Mutating a minibinder against Peptidase S16

The target is Peptidase S16 from Shewanella, possibly a single domain of it.

Target sequence: MKLSSIPLFPLPVCLMPEGQTELRIFEPRYQRLVREASVNQYGFGLCLYQAETQSMPGAGCLADIVDFEQLEDGLLGIVIRGRQRFTLNRFIIEDDGLKRGDISLLNNWHAESVSPDEQHITQQLQTLHQQHSLYEHYAVERYQDIAWVCQRWLEILPIDIAAKHQLMLQEDHQMLLSLLKQLID

Starting minibinder: MGKEDRIKVYRFKAKDEGSKFFNTMISISLKILRKLRPDKEFSAEIIIDPKDPDFVILEFYAKK

Predicted structure:
């Protein structure tokens, strides 16, 4: 499925479907993005941004704004939730610097139950999530879906943007799962 | 600091520096990095975000 005229937010932050993160909004162009995304059907596109090349490789995730936080300095905080991965086909830059693009949606990864040799991967993630209130909204049953667990790990893995980009574009979780089996004791 | 050796960036609220979550992220990240590149030693660096001083940036780089 292709969507046009999607407001884009380039960041060196990986977001996958159902993932949550917090953003701080202080630039006028991104305040406009937040206002638009709050009333439109598709939210906005959170695009991977590679600082070394000052470019977007092309992978991203549609994000919904699910909560607002007024910060102590009067700036806007938002909580976003990933909906669906996409590839960026093209974009324009509007007068205030906001990027707006045409995207192709990618199918979400299929759920798969956790195998006995994968339980440590799930348990370590769940233990980590218990240490921060941002993750308290994740339903306990989601930790029984290894594809979901892989996506949450990808969001936090200390690997470069190029590696995250390649893994985000896979058709299923199998390559990422293989990597996690090597990395997580 | 060498560009080739700086690989991961996490952004936290400055108030979360030193929290259990923050320290666990450092520990897990260093363990993973050692498995990815067993020939290198990694350390963590905490930098005040130049765009927003209410945040800190956690970066990892290979020593020497």
């Amino acid at each position: 499925m292709k969507l046009s005229s999607i407001p884009l937010f380039p960041l060196p932050v990986c977001l996958m479907p159902e993932g949550q993160t917090e953003l701080r909004i202080f630039e006028p162009r991104y305040q406009r993005l937040v206002r638009e995304a709050s009333v439109n059907q598709y939210g906005f596109g959170l695009c991977l941004y590679q600082a070394e090349t000052q470019s977007m490789p092309g992978a991203g995730c549609l994000a919904d704004i699910v909560d607002f936080e007024q910060l102590e300095d009067g700036l806007l905080g938002i909580v976003i939730r990933g909906r669906q991965r996409f590839t960026l086909n093209r974009f324009i830059i509007e007068d205030d610097g906001l990027k707006r693009g045409d995207i192709s949606l990618l199918n979400n990864w299929h759920a798969e139950s956790v195998s006995p040799d994968e339980q440590h991967i799930t348990q370590q993630l769940q233990t980590l999530h218990q240490q921060h209130s941002l993750y308290e909204h994740y339903a306990v049953e989601r930790y029984q879906d290894i594809a979901w667990v892989c996506q949450r790990w990808l969001e936090i893995l200390p690997i470069d943007i190029a590696a995250k980009h390649q893994l985000m574009l896979q058709e299923d979780h199998q390559m990422l799962l293989s990597l996690l089996k090597q990395l997580i004791d | 600091m060498g560009k080739e050796d700086r690989i991961k960036v996490y952004r936290f609220k400055a108030k979360d520096e030193g929290s259990k979550f923050f320290n666990t992220m450092i520990s897990i990240s260093l363990k993973i990095l050692r498995k990815l590149r067993p020939d290198k030693e990694f350390s963590a660096e905490i930098i005040i975000d130049p765009k927003d001083p209410d945040f800190v940036i956690l970066e990892f780089y290979a020593k020497k």

All structures and outcomes here are computed predictions, and none comes from an experiment.

1. The first round mutates binder Tyr10 to Arg, Ser29 to Gln and Phe55 to Gln. The ranking is essentially unchanged, so the starting sequence remains the working design. In a shifted pose, Arg10 hydrogen-bonds to target Thr21 instead of the Ile156 backbone, which Gln29 now engages. Gln55 loses the ring's contact with target Arg24. Gains and losses may cancel.

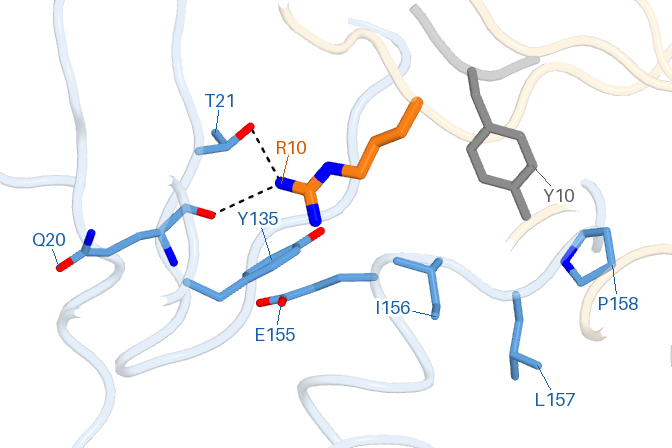
Tyr10 to Arg near target Thr21, Ile156 and Pro158, with the old side chain gray, the new one orange and target residues blue. Here and below, any dashes link polar atoms that lie close in one sampled model; the text counts only contacts that most of the models share.

2. With binder Lys8 to Leu, Phe21 to Ala and Ser29 to Glu, predicted binding is much weaker. Phe21, on the binder's helix, lies against target Leu128, Gln131, His132 and Tyr135, whereas alanine reaches only Gln131. Glu29 brings a charge near hydrophobic target Trp153, Ile156 and Pro158, and the binder moves. Either change could be costly.

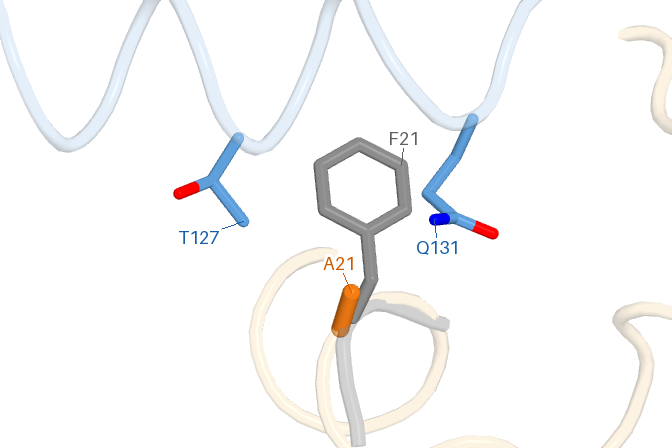
Phe21 to Ala near target Thr127 and Gln131, with the old binder superimposed on the new pose.

3. Changing binder Phe21 to Leu and Asp54 to Val ranks far worse. No reliable pose emerges, so the new contacts are unknown. The pair removes both the aromatic ring and a loop carboxylate that forms a salt bridge with target Arg24.

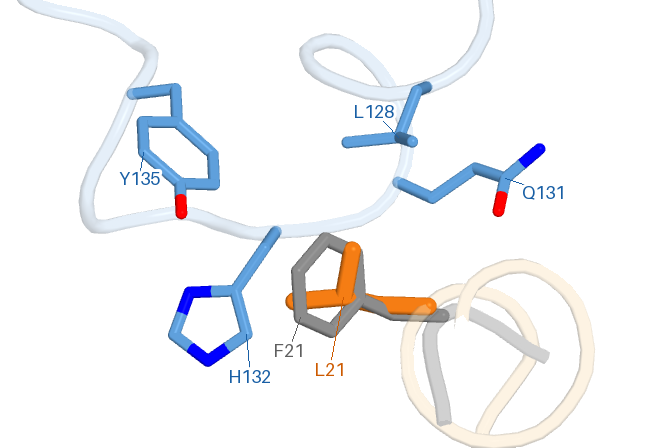
Phe21 to Leu beside target Leu128, Gln131, His132 and Tyr135.

4. Binder Lys13 to Arg, alone, is expected to enhance affinity and enters the working design. On the first strand, lysine forms salt bridges with target Glu22 and Glu69. Arginine keeps the Glu69 bridge, rests against Glu22 and adds a backbone hydrogen bond to target His132. Its longer, broader side chain may fit this acidic patch better.

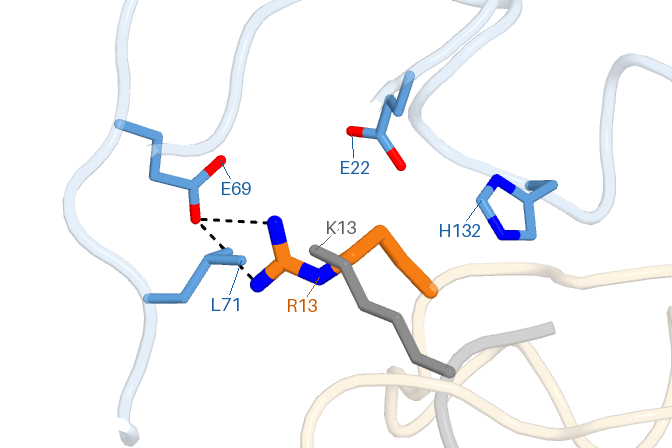
Lys13 to Arg among target Glu22, Glu69, Leu71 and His132.

5. Binder Phe12 to Glu, Arg13 to Gln and Phe21 to Trp are together predicted to be very damaging. Neutral Gln13 gives up the bridge to target Glu69, and Glu12 only grazes target His132. In an altered pose, Trp21 keeps much of the phenylalanine's packing but misses target Gln131. The larger ring does not rescue this combination.

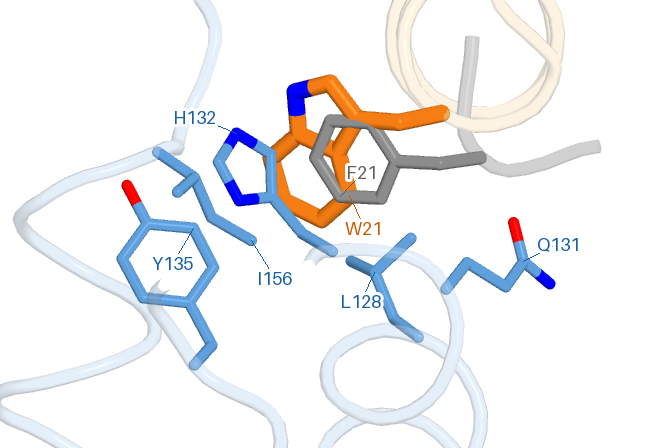
Phe21 to Trp near target Leu128, Gln131, His132 and Tyr135.

6. For binder Lys8 to Met, Lys20 to Gln and Phe21 to Leu, the predicted effect is strongly negative. Met8 and Gln20 retain their contacts with target Pro158 and Gln131, respectively, but Leu21 falls short of target Tyr135. Nearby, binder Thr24 loses target Leu128. The missing ring is the likeliest cause, although it is not tested alone.

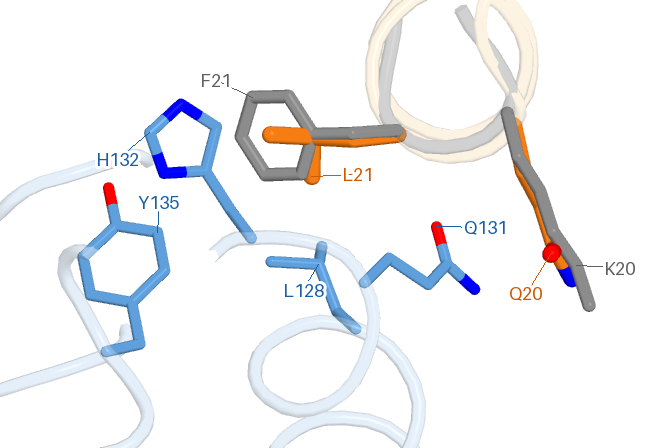
Phe21 to Leu and Lys20 to Gln beside target Leu128, Gln131, His132 and Tyr135.

7. Combining binder Met1 to Trp with Ile46 to Glu ranks worse. Neither the N-terminus nor position 46, on the second strand, touches the target consistently before or after. The pose changes and binder Arg13 loses its hydrogen bond to target His132, so any effect appears indirect.

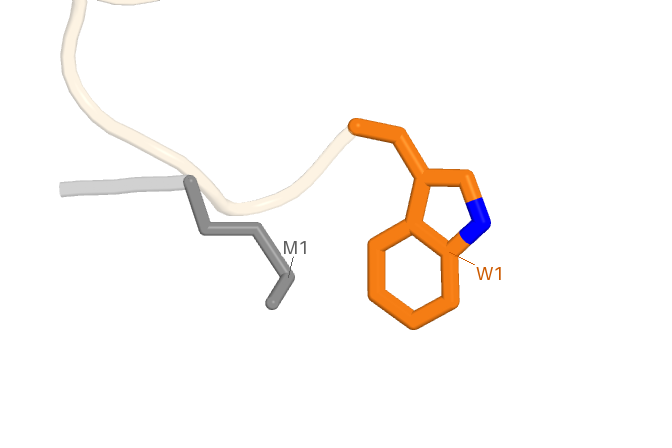
Met1 to Trp, with the old binder superimposed on the new pose and no target residue close enough to show.

8. On its own, binder Met1 to Trp is expected to reduce affinity. Unlike methionine, the tryptophan settles against target Gln166, Leu167, Met175 and Leu179. However, the binder shifts, bringing its Glu4 near the like charges of target Glu52 and Asp160 and breaking the Arg13 bond to target His132. A new hydrophobic contact need not improve the whole interface.

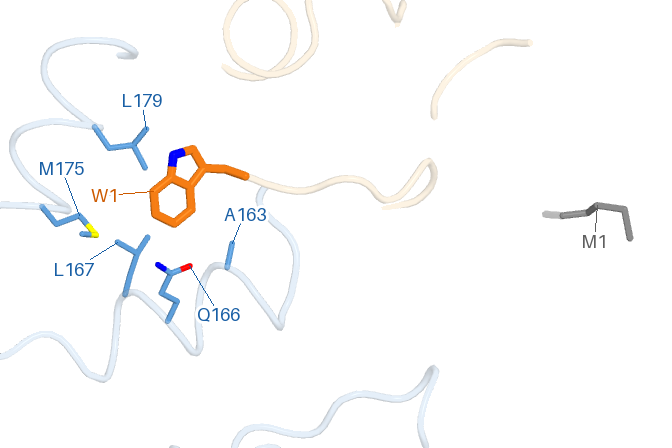
Met1 to Trp near target Gln166, Leu167, Met175 and Leu179, with the old binder superimposed on the new pose.

9. Binder Asp16 to Asn and Ile46 to Glu give stronger predicted binding, and both join the working design. Neither position contacts the target steadily, before or after. Elsewhere, binder Arg13 gains a hydrogen bond to target Ser133 while losing its Glu69 bridge, and binder Asp54 pairs with target Arg24. These contacts do not reveal which mutation helps.

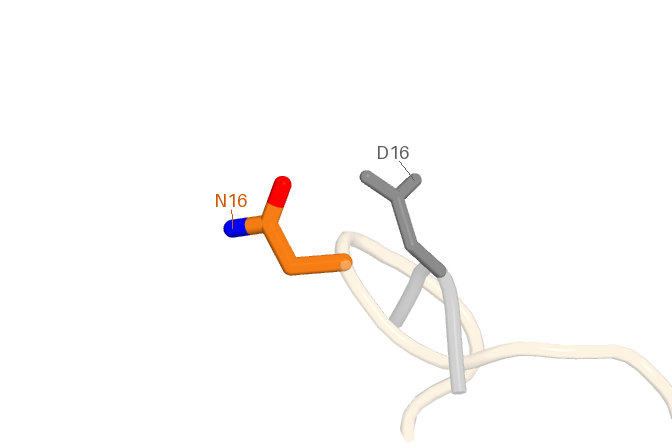
Asp16 to Asn, with the old binder superimposed on the new pose and no target residue within range.

10. The predicted effect of binder Phe12 to Leu with Arg13 to Lys is negative. Leu12 gains contact with target His132 and Leu134. Lys13, though, bridges to target Glu69 instead of Glu22 and lacks arginine's hydrogen bond to Ser133. This agrees with the preference for arginine in round 4.

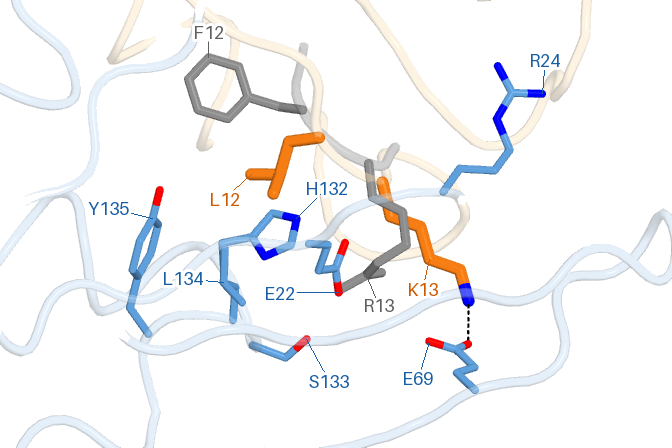
Arg13 to Lys and Phe12 to Leu near target Glu22, Glu69, His132 and Leu134.

11. Mutating binder Phe21 to Leu, Leu33 to Ala and Asp54 to Glu is expected to reduce affinity sharply. Leu21 again misses target Tyr135, and Ala33 scarcely reaches target Pro158. As the pose shifts, Glu54 loses the bridge to target Arg24 and approaches target Glu69. Conserving a charge does not guarantee conserving its partner.

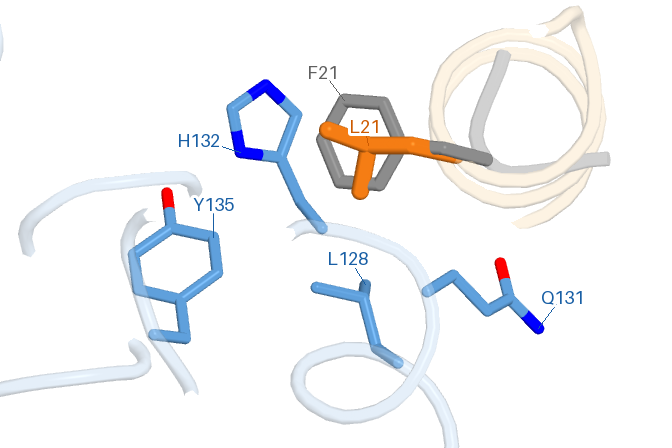
Phe21 to Leu alongside target Leu128, Gln131, His132 and Tyr135.

12. Binder Ile28 to Lys plus Phe55 to Tyr ranks much worse. The model cannot place this variant with confidence. In the working design, Ile28 presses against target Trp153, and Phe55, on the third strand, against target Glu22 and Arg24. Burying a charge at position 28 seems more disruptive than adding a hydroxyl at 55, but the two are not separated.

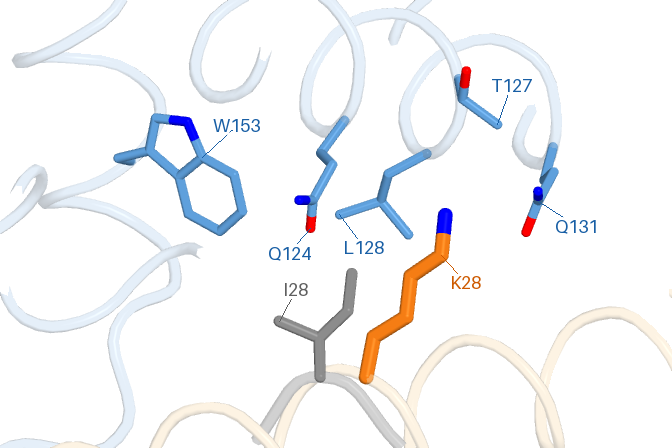
Ile28 to Lys near target Leu128, Gln131 and Trp153, with the variant superimposed on the earlier pose.

13. Binder Met1 to Trp, Lys8 to Leu and Ile47 to Phe are predicted to be advantageous, and all three pass into the working design. None of these positions holds a steady target contact, before or after. Binder Tyr10 gains packing against target Leu157 and Pro158 and a hydrogen bond to the Leu157 backbone, while binder Arg13 releases target Glu22 and His132. The benefit looks indirect and, given round 8, dependent on context.

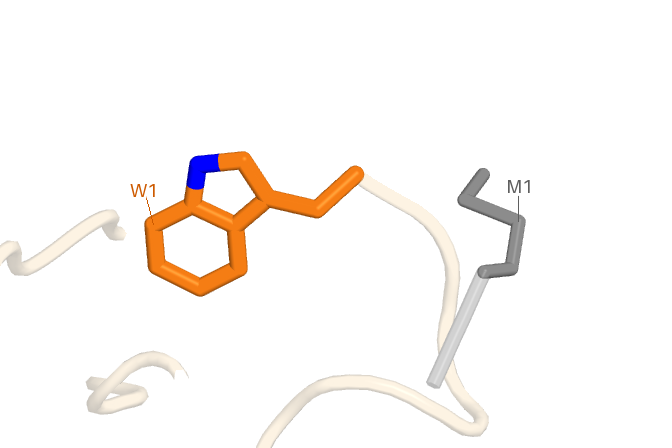
Met1 to Trp, with the old binder overlaid on the new pose and no target residue near enough to draw.

14. Predicted binding weakens with binder Phe12 to Met, Leu36 to Ala and Phe55 to Arg. Met12 picks up target His132, but Ala36 largely loses leucine's contact with target Leu183. Arg55 puts a positive charge beside target Arg24, where repulsion is plausible.

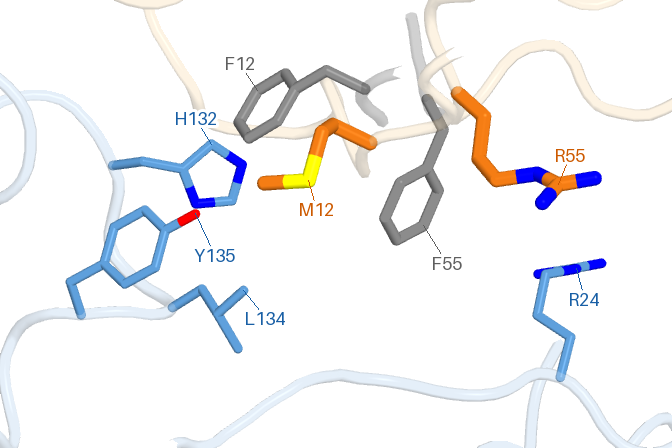
Phe12 to Met and Phe55 to Arg near target Arg24, His132 and Tyr135, with the old binder superimposed on the new pose.

15. Binder Leu33 to Ile with Leu36 to Ala ranks worse. Ile33 preserves the contact with target Pro158, whereas Ala36 no longer reaches target Leu183. Together with round 14, this suggests that position 36 needs more hydrophobic bulk than alanine offers.

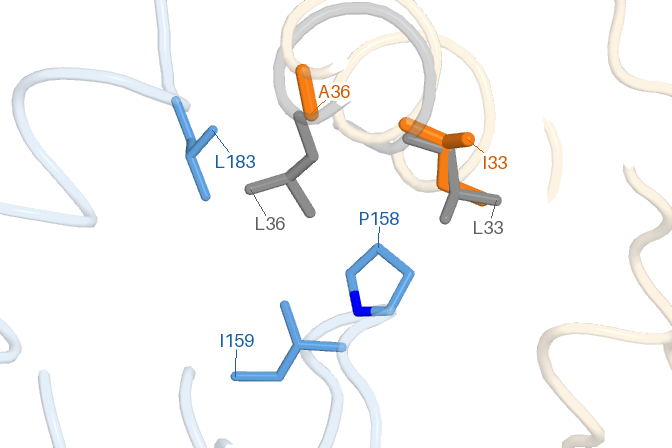
Leu36 to Ala and Leu33 to Ile near target Pro158, Ile159 and Leu183.

The best design comes from round 13 and ranks far better than the start, with a confidently predicted interface. It carries Met1 to Trp, Lys8 to Leu, Lys13 to Arg, Asp16 to Asn, Ile46 to Glu and Ile47 to Phe.

Final sequence: WGKEDRILVYRFRAKNEGSKFFNTMISISLKILRKLRPDKEFSAEEFIDPKDPDFVILEFYAKK

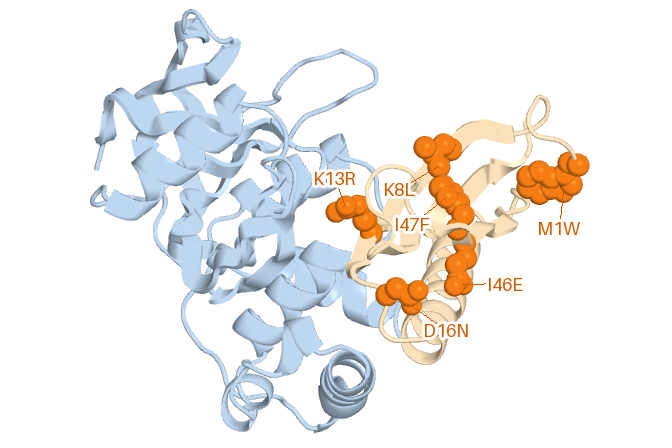
The final complex, with the target pale blue, the binder pale orange and side chains that differ from the start as orange spheres.

The predictions favor a binder helix with a continuous hydrophobic face: Phe21 against target Leu128, Gln131, His132 and Tyr135, Met25 against Leu128 and Ile156, Ile28 against Trp153, and Ile32, Leu33 and Leu36 over the Pro158 and Leu183 patch. Every variant replacing Phe21 ranks far worse, though each carries other mutations too.

Around that face, they favor matched polar partners. Binder Tyr10 hydrogen-bonds to the target backbone at Ile156 and Leu157, and binder Thr24 and Glu17 to target Gln131 and Ser133, respectively. Binder Asp52 and Asp54 pair with target Arg24, and binder Lys35 with target Asp185. Arginine is preferred to lysine at binder position 13, although in the final model it is binder Lys15 that bridges to target Glu22.

The combined mutations suggest avoiding smaller side chains at binder positions 21, 33 and 36, charges at 28 and 29, replacement of Asp54, and a positive charge at 55. Mutations away from the interface can move the ranking either way, so they are best judged in the sequence that will carry them.